# Designing an antibody Fv against a Roseivirga Rieske domain-containing protein

Target, a Rieske domain-containing protein from Roseivirga: MGSAYRRVKIFNSQSAMEQVFVEKAIRVLRVGEQKVCLAKTKGEFFAFEALCPHQKQPLSEGSLNAFEEIICPLHFYRFNLKTGQEANRLCQDLKTFPLEIEADGVYVRVY

Starting Fv, numbered sequentially along each chain: VH: QITLKESGPTLVKPTQTLTLTCTFSGFSISNSKVAPSWIRQPPGKALEWLALILYKDATHNNPSLKSRLTVTKDTSKNQVVLTMTNMDPVDTATYYCARNYGGPYIDYWGQGTLVTVSS VL: DIQMTQSPSSLSTSVGDRVTITCRASQGISYNLAWYQQKPGKAPKLLIYEASELQSGVASRFSGSGSGTDFTFTISSLQPEDVATYFCQQYRNLHTTFGQGTKLEIK

Co-folded model of the target and the binder:
């Protein structure tokens, strides 16, 4: 599709976001009608679609590793958080969303 | 305190079915990040992975033993059961249960139980 | 199957010495390697995962390095309590395989 994107503020500042995340935390945010996972690993933040591309398992029930991957608990499929690519190319890519840190807040771009 | 304990017979005759139970303490196997597994080590040989049971009971068995292995999970008892059919003397080994947590490496092992297959 | 070749098969050295053990995979496994310690009569214990990440509660003298096919496990200064068998595990996919182990002893 890709006809439009929305830019949605999810925090009033980077420090506000930092205060509610511990390392390897995964949280689900509602962005309009869409659910987005926001995750912290190795001090960096990543946003991605909430359901695993394979069988729609909620990724909030999964795990993060030290190599910037979200691991789905159903079959241990590992998705790179920067590219969305599954490590063994066994299913379609995970949709990822850019995070934009501005003076007035933290925004996510959803498609 | 996390513990894993294997239980079952230590002597099995050829052709019989082996049933081993692993009882987990200190955590729930219903946790989505937990994946119990079974590994064995024949005397003097390398460890051999047998099976893994994942969240919502998705199972993966070693292909070389696939038709002989069944793994089931009973979350109410916090137990996992390995069943291995048609035992042979070459299956003599120490059998370990193990815990994968958040990934496919093992963070806790049971102490193991030696199973001897002999007539 | 991905074969793991571990060397040496045994090693005898002195307290305080640096110990190096290697594992080689028959094909690329990226960083998907763990190292375990097993003392006689005891359950194996995870020391290192993802090739180089130290497990919580493990002494800092233990370390791991490598990626792809060649991996190294190091004890920077051998202690008496480190007498054990050490083995690696690859987990590139769910069909995990193990090195045959290295028996470490003190002279």
């Amino acid at each position: 599709m890709g006809s439009a994107y929305r830019r949605v503020k999810i925090f009033n500042s980077q420090s506000a976001m930092e205060q509610v995340f511990v390392e390897k935390a995964i949280r689900v945010l509602r962005v309009g009608e869409q659910k987005v996972c926001l995750a912290k690993t190795k001090g960096e933040f990543f946003a991605f679609e909430a359901l695993c591309p394979h069988q729609k398992q909620p990724l909030s029930e999964g795990s993060l590793n030290a190599f910037e991957e979200i691991i789905c608990p159903l079959h241990f499929y590992r998705f790179n958080l920067k590219t969305g690519q599954e490590a063994n190319r066994l299913c379609q890519d995970l949709k990822t969303f850019p995070l934009e840190i501005e003076a007035d807040g933290v925004y996510v771009r959803v498609y | 305190q996390i513990t894993l304990k294997e239980s079952g017979p230590t002597l099995v005759k050829p052709t019989q079915t082996l049933t081993l139970t692993c009882t987990f303490s200190g955590f729930s196997i219903s946790n989505s990040k937990v994946a119990p597994s079974w590994i064995r080590q024949p005397p003097g040989k390398a460890l051999e992975w047998l099976a893994l049971i994942l969240y919502k009971d998705a199972t993966h068995n070693n292909p070389s033993l696939k038709s002989r292995l069944t793994v089931t999970k009973d979350t109410s008892k916090n137990q996992v059961v390995l069943t291995m059919t048609n035992m042979d003397p070459v299956d003599t080994a120490t059998y370990y249960c193990a815990r994968n947590y958040g990934g496919p490496y093992i963070d806790y092992w049971g102490q193991g139980t030696l199973v001897t297959v002999s007539s | 199957d991905i074969q793991m070749t571990q060397s040496p098969s045994s090693l005898s050295t002195s307290v305080g010495d640096r110990v190096t053990i290697t594992c080689r995979a028959s094909q690329g496994i990226s960083y998907n390697l763990a190292w375990y310690q097993q003392k006689p009569g005891k359950a194996p214990k995870l020391l290192i995962y993802e090739a180089s990440e130290l497990q919580s509660g493990v002494a800092s003298r233990f370390s791991g390095s490598g990626s792809g096919t060649d991996f190294t496990f190091t004890i920077s200064s051998l202690q008496p309590e480190d007498v054990a068998t050490y083995f690696c595990q690859q987990y590139r996919n769910l069909h995990t395989t193990f090195g045959q182990g290295t028996k470490l002893e003190i002279k």

All structures and binding effects described here are computed predictions, not measurements.

## CDR-H1 and the light-chain loops

How does VH Ala35Gly/VL Arg92Gly compare with the starting design?

Result: It ranks worse, so the starting design remains the reference, the best design so far, from which each mutant is made. VH Ala35 rests against target Phe76, while VL Arg92 hydrogen-bonds to target Arg78 and Ala87. The mutant cannot be placed reliably on the target. Two glycines may remove packing and loosen the loops, but their effects cannot be separated.

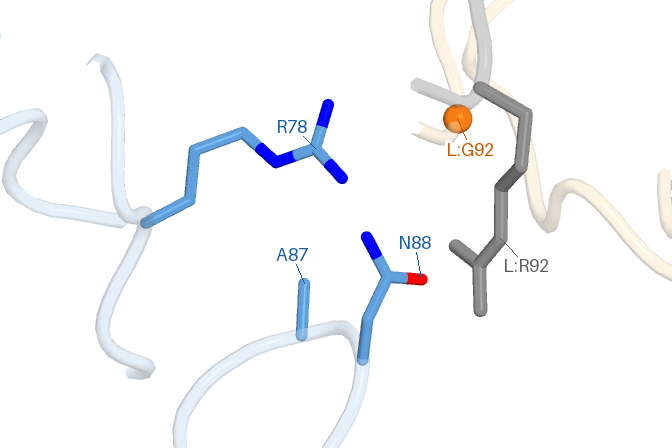
VL Arg92Gly, with the old side chain in gray, the new residue in orange, and target Arg78, Ala87 and Asn88 in blue. Only one of the repeated predictions is pictured each time, with dashes for its possible hydrogen bonds; only those that persist from model to model count as bonds in the text.

What does VL Asn93Thr do in CDR-L3?

Result: It is predicted to be tolerated, ranking about the same, and is not kept. The asparagine only grazes target Asn88, and threonine only grazes target Arg78 and Asn88. Neither small polar side chain appears to contribute much.

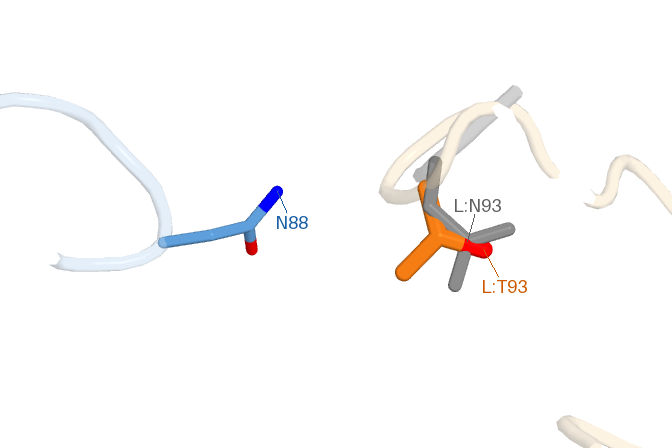
VL Asn93Thr beside target Asn88.

How do the charge changes in VH Ser32Glu/VL Glu50Lys fare?

Result: The pair is predicted to be severely damaging. In the reference, VH Ser32 hydrogen-bonds to the backbone of target Glu61. VL Glu50 lies against target Asn65 and Phe67 and hydrogen-bonds to the backbone of target Ala66. No dependable binding geometry emerges for the mutant. A carboxylate beside target Glu61 could be repelled, although the lysine may be equally responsible.

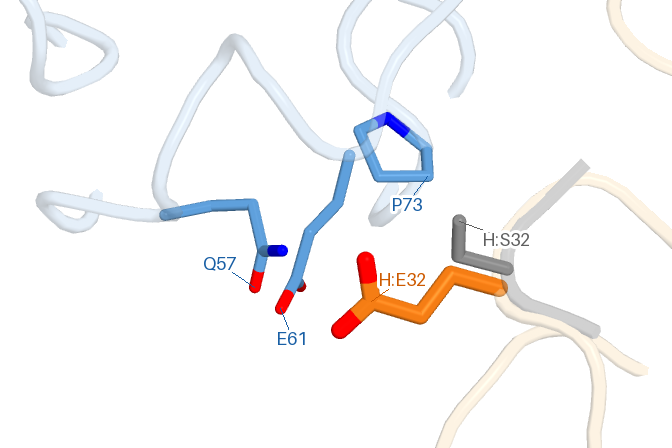
VH Ser32Glu laid onto the reference pose, with target Gln57, Glu61 and Pro73.

What happens with VL Tyr31Glu in CDR-L1?

Result: The mutant is inferior by the score. Tyrosine sits against target Phe67 and hydrogen-bonds to target Glu69, whereas glutamate keeps only the Phe67 contact. The likely cost is exchanging an aromatic hydrogen-bond donor for a negative charge near an acidic residue.

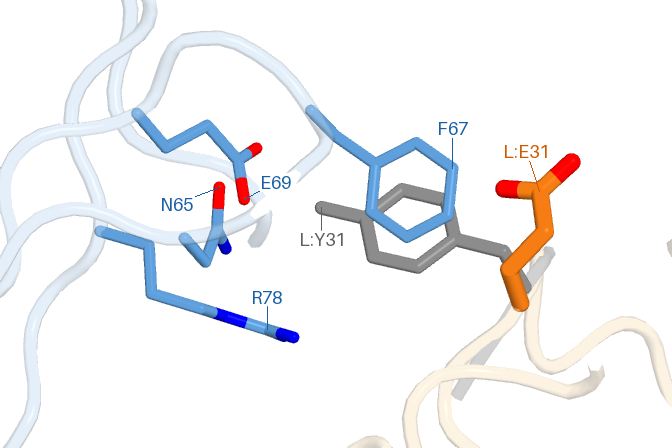
VL Tyr31Glu with target Asn65, Phe67, Glu69 and Arg78.

## The heavy-chain loops around target Phe76

What follows from adding a ring to CDR-H3 with VH Gly103Phe?

Result: The mutation is predicted to be advantageous and enters the reference. Glycine only brushes target Ile71 and Phe76, while phenylalanine covers target Ser63, Leu64, Asn65 and Ile71. In this setting, the added packing seems to outweigh losses elsewhere: VH Ser32 packing and a VH Tyr55 hydrogen bond at target Glu61, and the VL Glu50 bond to target Ala66.

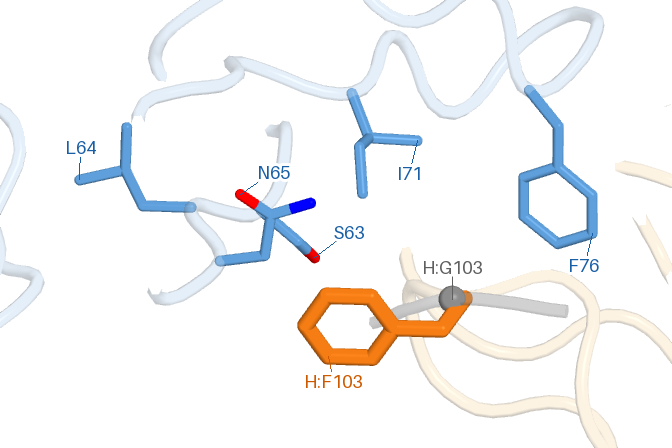
VH Gly103Phe with target Ser63, Leu64, Asn65, Ile71 and Phe76.

How does VH Leu52Glu in CDR-H2 compare with this reference?

Result: It ranks far worse. Leucine presses against target Phe76, which glutamate hardly reaches. VL Leu94 also loses that ring, and VH Lys56 loses its packing against target Leu74. New contacts from VH Ser32 to target Glu61 and VH His60 to target His75 do not compensate. A charged group probably suits this hydrophobic cluster poorly.

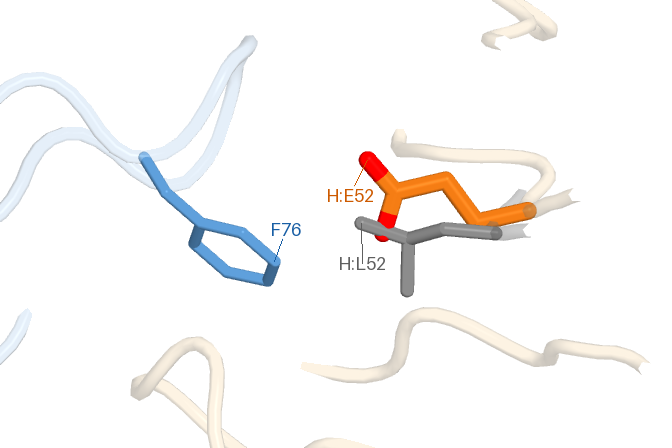
VH Leu52Glu beside target Phe76.

What is the combined effect of VH Lys33Arg/VH Ala35Glu/VL Tyr31Phe?

Result: The mutant is far inferior by the score, and its placement on the target is uncertain. VH Lys33 makes only glancing contact, but VH Ala35 meets target Phe76, where a charge is plausibly unwelcome. Phenylalanine at VL 31 lacks the hydroxyl that hydrogen-bonds to target Asn65 and Glu69 in the reference. No single mutation can be blamed.

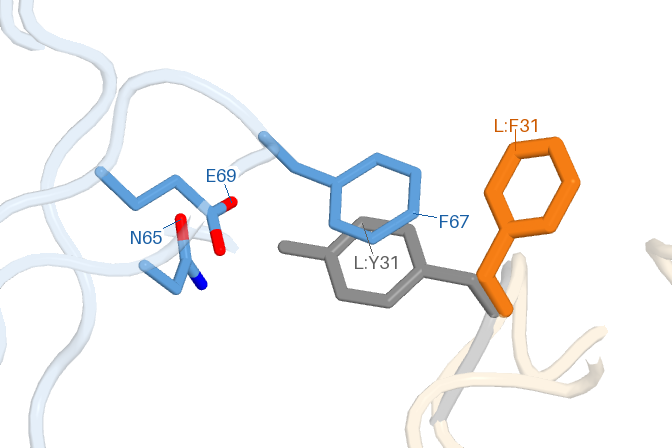
VL Tyr31Phe laid onto the reference pose, with target Asn65, Phe67 and Glu69.

Where does VH Pro104Val in CDR-H3 rank?

Result: It ranks far worse. Proline lies against target Phe76, and with valine no convincing complex is predicted. Since valine is also nonpolar, proline's ring shape or its restraint on the backbone may be what matters.

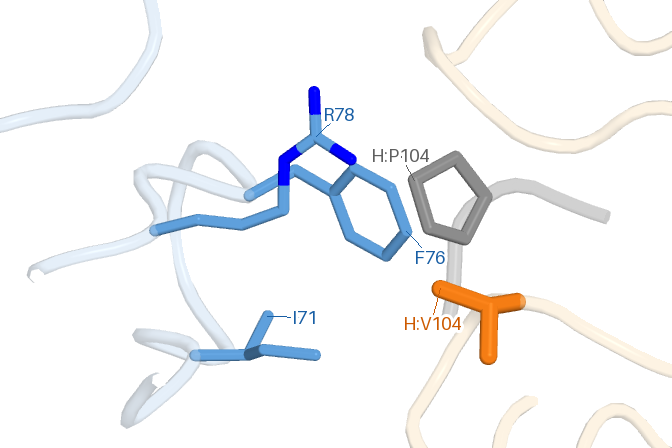
VH Pro104Val with target Ile71, Phe76 and Arg78.

## The flanking contacts of CDR-L1, CDR-H2 and CDR-L2

What does VL Asn32Glu do near target Arg78?

Result: It is predicted to be damaging. Asparagine scarcely contacts target Arg78 in this reference, whereas glutamate forms a salt bridge with it but also approaches target Glu69. VL Glu50 and Glu53 regain contacts with target Ala66, and VL Arg92 loses packing against target Ala87. Repulsion between the acids may cost more than the salt bridge returns.

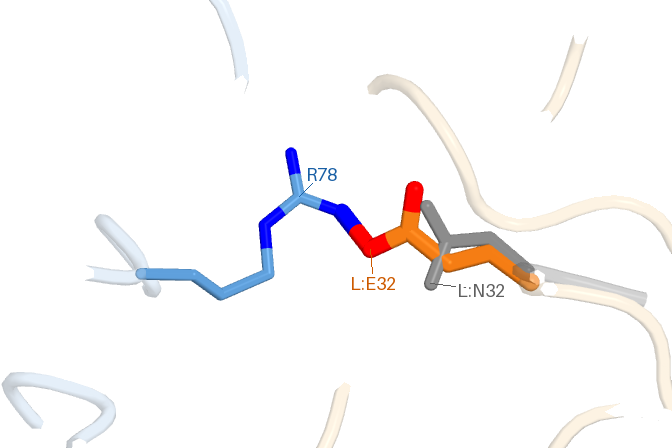
VL Asn32Glu beside target Arg78.

How does VH Ala58Val/VL Leu33Val fare?

Result: It is superior by the score, and both mutations are carried forward. In CDR-H2, valine fits against target Leu74 and His75, which alanine only skims. VL 33 has no consistent target contact before or after. The extra nonpolar packing is a plausible explanation, but neither mutation is tested alone.

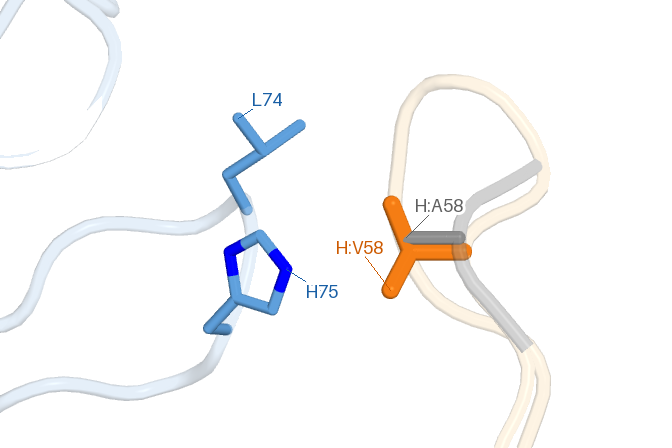
VH Ala58Val with target Leu74 and His75.

What comes of introducing aliphatic side chains with VL Tyr31Leu/VL Glu50Ile?

Result: The mutant ranks far worse. Both original residues hydrogen-bond to target Asn65 and lie against target Phe67, and the tyrosine also bonds to target Glu69. The replacement side chains cannot make these hydrogen bonds, which may explain why no trustworthy binding mode is found.

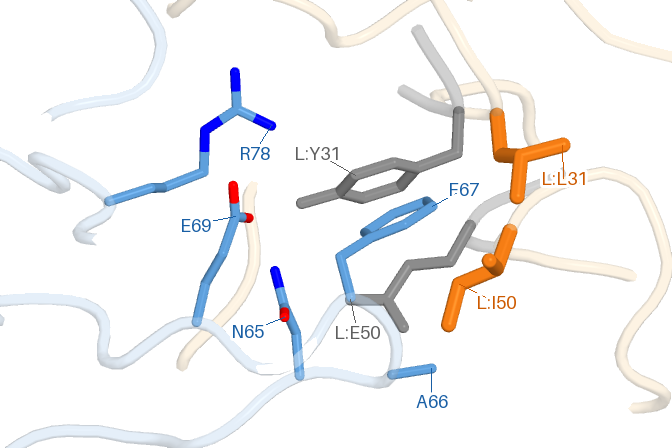
VL Tyr31Leu/VL Glu50Ile with target Asn65, Ala66, Phe67, Glu69 and Arg78.

## CDR-H3 and its surroundings

How does the design respond to VH Gly102Pro?

Result: The change is predicted to be highly damaging. Glycine lightly touches target Ser63, Ile71 and Phe76, and proline retains only the first of these. VH Leu52 and Asn100 lose their packing against target Phe76, as does VH Val58 against target His75. Proline probably forces a backbone shape that unseats neighbouring residues.

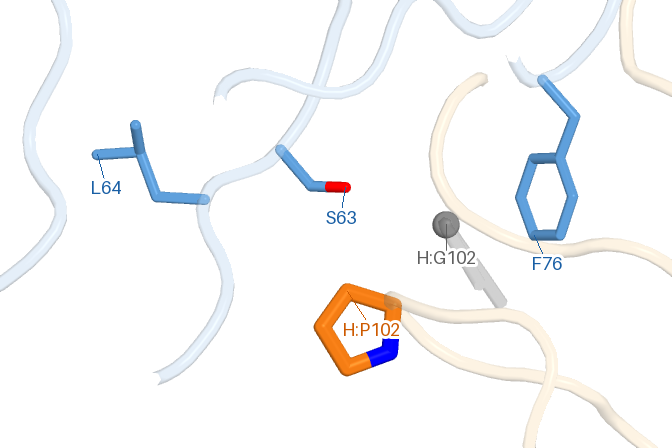
VH Gly102Pro with target Ser63, Leu64 and Phe76.

What about VH Phe103Gly/VL Asn32Leu/VL Val33Leu, which includes two returns to starting residues?

Result: By the score, it is far inferior. Glycine gives up the packing against target Ser63, Leu64, Asn65 and Ile71, while VL 33 still has no consistent contact. VL Leu32 settles against target Arg78, but hydrogen bonds from VL Tyr91 to that arginine and from VL Arg92 to target Ala87 disappear. Renewed contacts with target Ala66 do not offset this. Either the lost packing or the lost bonds could contribute.

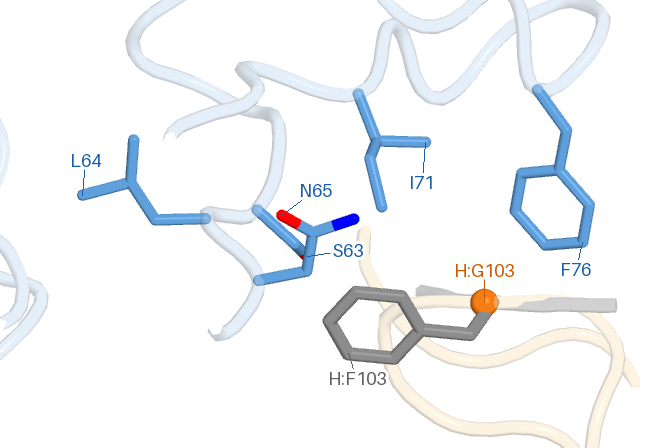
VH Phe103Gly with target Ser63, Leu64, Asn65, Ile71 and Phe76.

What does the smaller side chain of VH Pro104Ala do?

Result: This mutant ranks far worse and, like the valine mutant, has no reliable placement. Together they suggest that proline supplies a particular geometry against target Phe76 that nonpolar character alone cannot replace.

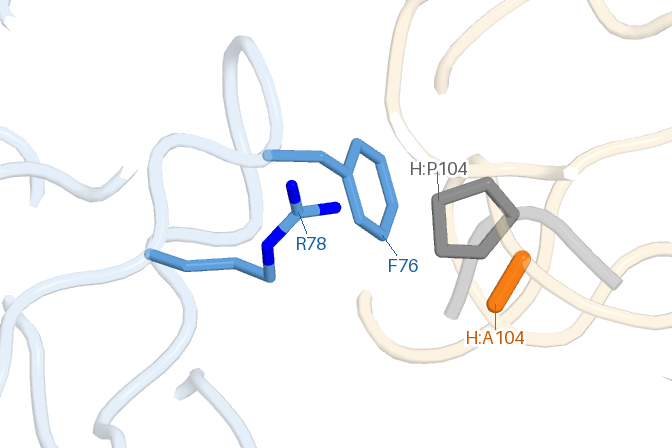
VH Pro104Ala with target Phe76 and Arg78.

How does VH Pro36Ala/VH Asn100Leu/VH Phe103Ser compare?

Result: It ranks better and becomes the reference. VH 36 has no consistent target contact in either form. VH Leu100 meets target Phe76 as asparagine does, but offers a nonpolar surface that may suit the ring better. VH Ser103 only brushes target Asn65, Ile71 and Phe76. Meanwhile, VH Ser32 regains packing against target Glu61, and VL Asn32 and Glu50 regain hydrogen bonds to target Arg78 and Ala66, respectively. The ring at VH 103 is thus dispensable in this combination, perhaps because a smaller residue lets other loops settle, though no mutation can be credited alone.

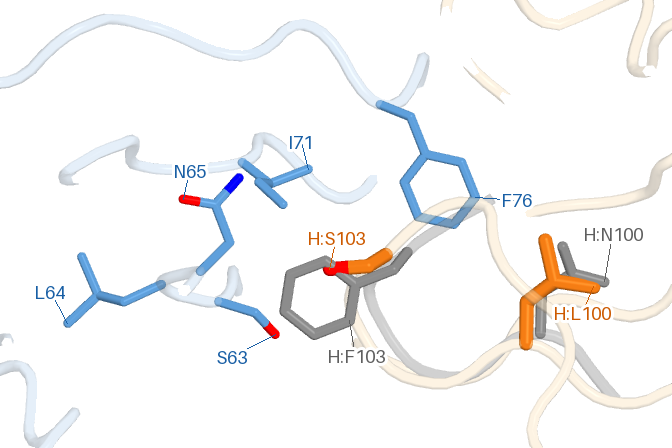
VH Asn100Leu/VH Phe103Ser with target Ser63, Leu64, Asn65, Ile71 and Phe76.

## The whole interface

This last reference is the best design overall and ranks far better than the start. It carries VH Pro36Ala/Ala58Val/Asn100Leu/Gly103Ser and VL Leu33Val, and its interface is predicted with confidence.

Final sequence: VH: QITLKESGPTLVKPTQTLTLTCTFSGFSISNSKVAASWIRQPPGKALEWLALILYKDVTHNNPSLKSRLTVTKDTSKNQVVLTMTNMDPVDTATYYCARLYGSPYIDYWGQGTLVTVSS VL: DIQMTQSPSSLSTSVGDRVTITCRASQGISYNVAWYQQKPGKAPKLLIYEASELQSGVASRFSGSGSGTDFTFTISSLQPEDVATYFCQQYRNLHTTFGQGTKLEIK

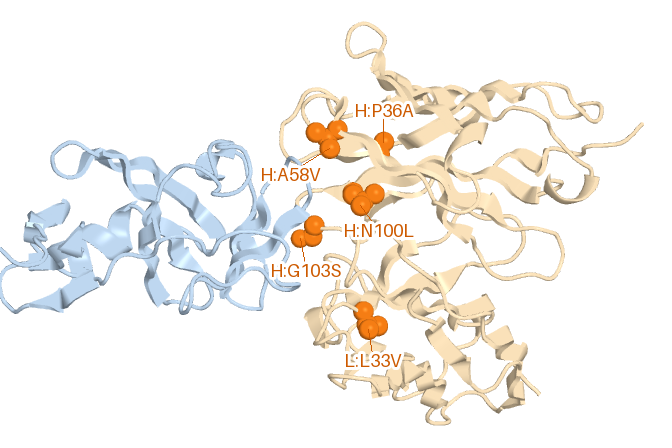
The final complex, with the target in pale blue, the binder in pale orange and side chains that differ from the start as orange spheres.

The predictions favor a nonpolar enclosure for target Phe76, built from VH Ala35, Leu52, Leu54, Leu100 and Pro104 and VL Leu94. Alongside it, VH Val58 covers target Leu74 and His75, and VH Tyr55 and Lys56 reach target Gln57. CDR-H3 fares best with Gly102 and Pro104 retained, while VH 103 accepts phenylalanine or, with accompanying mutations, serine.

Around this core, they favor hydrogen-bonding side chains: VH Ser32 at target Glu61, VL Tyr31 and Glu50 along target Asn65 to Glu69, neutral VL Asn32 at target Arg78, and VL Arg92 at target Ala87 and Asn88. They argue against placing acids beside target Phe76 or Glu69, stripping polar groups from the light-chain contacts, and replacing the glycine at VH 102 or the proline at VH 104.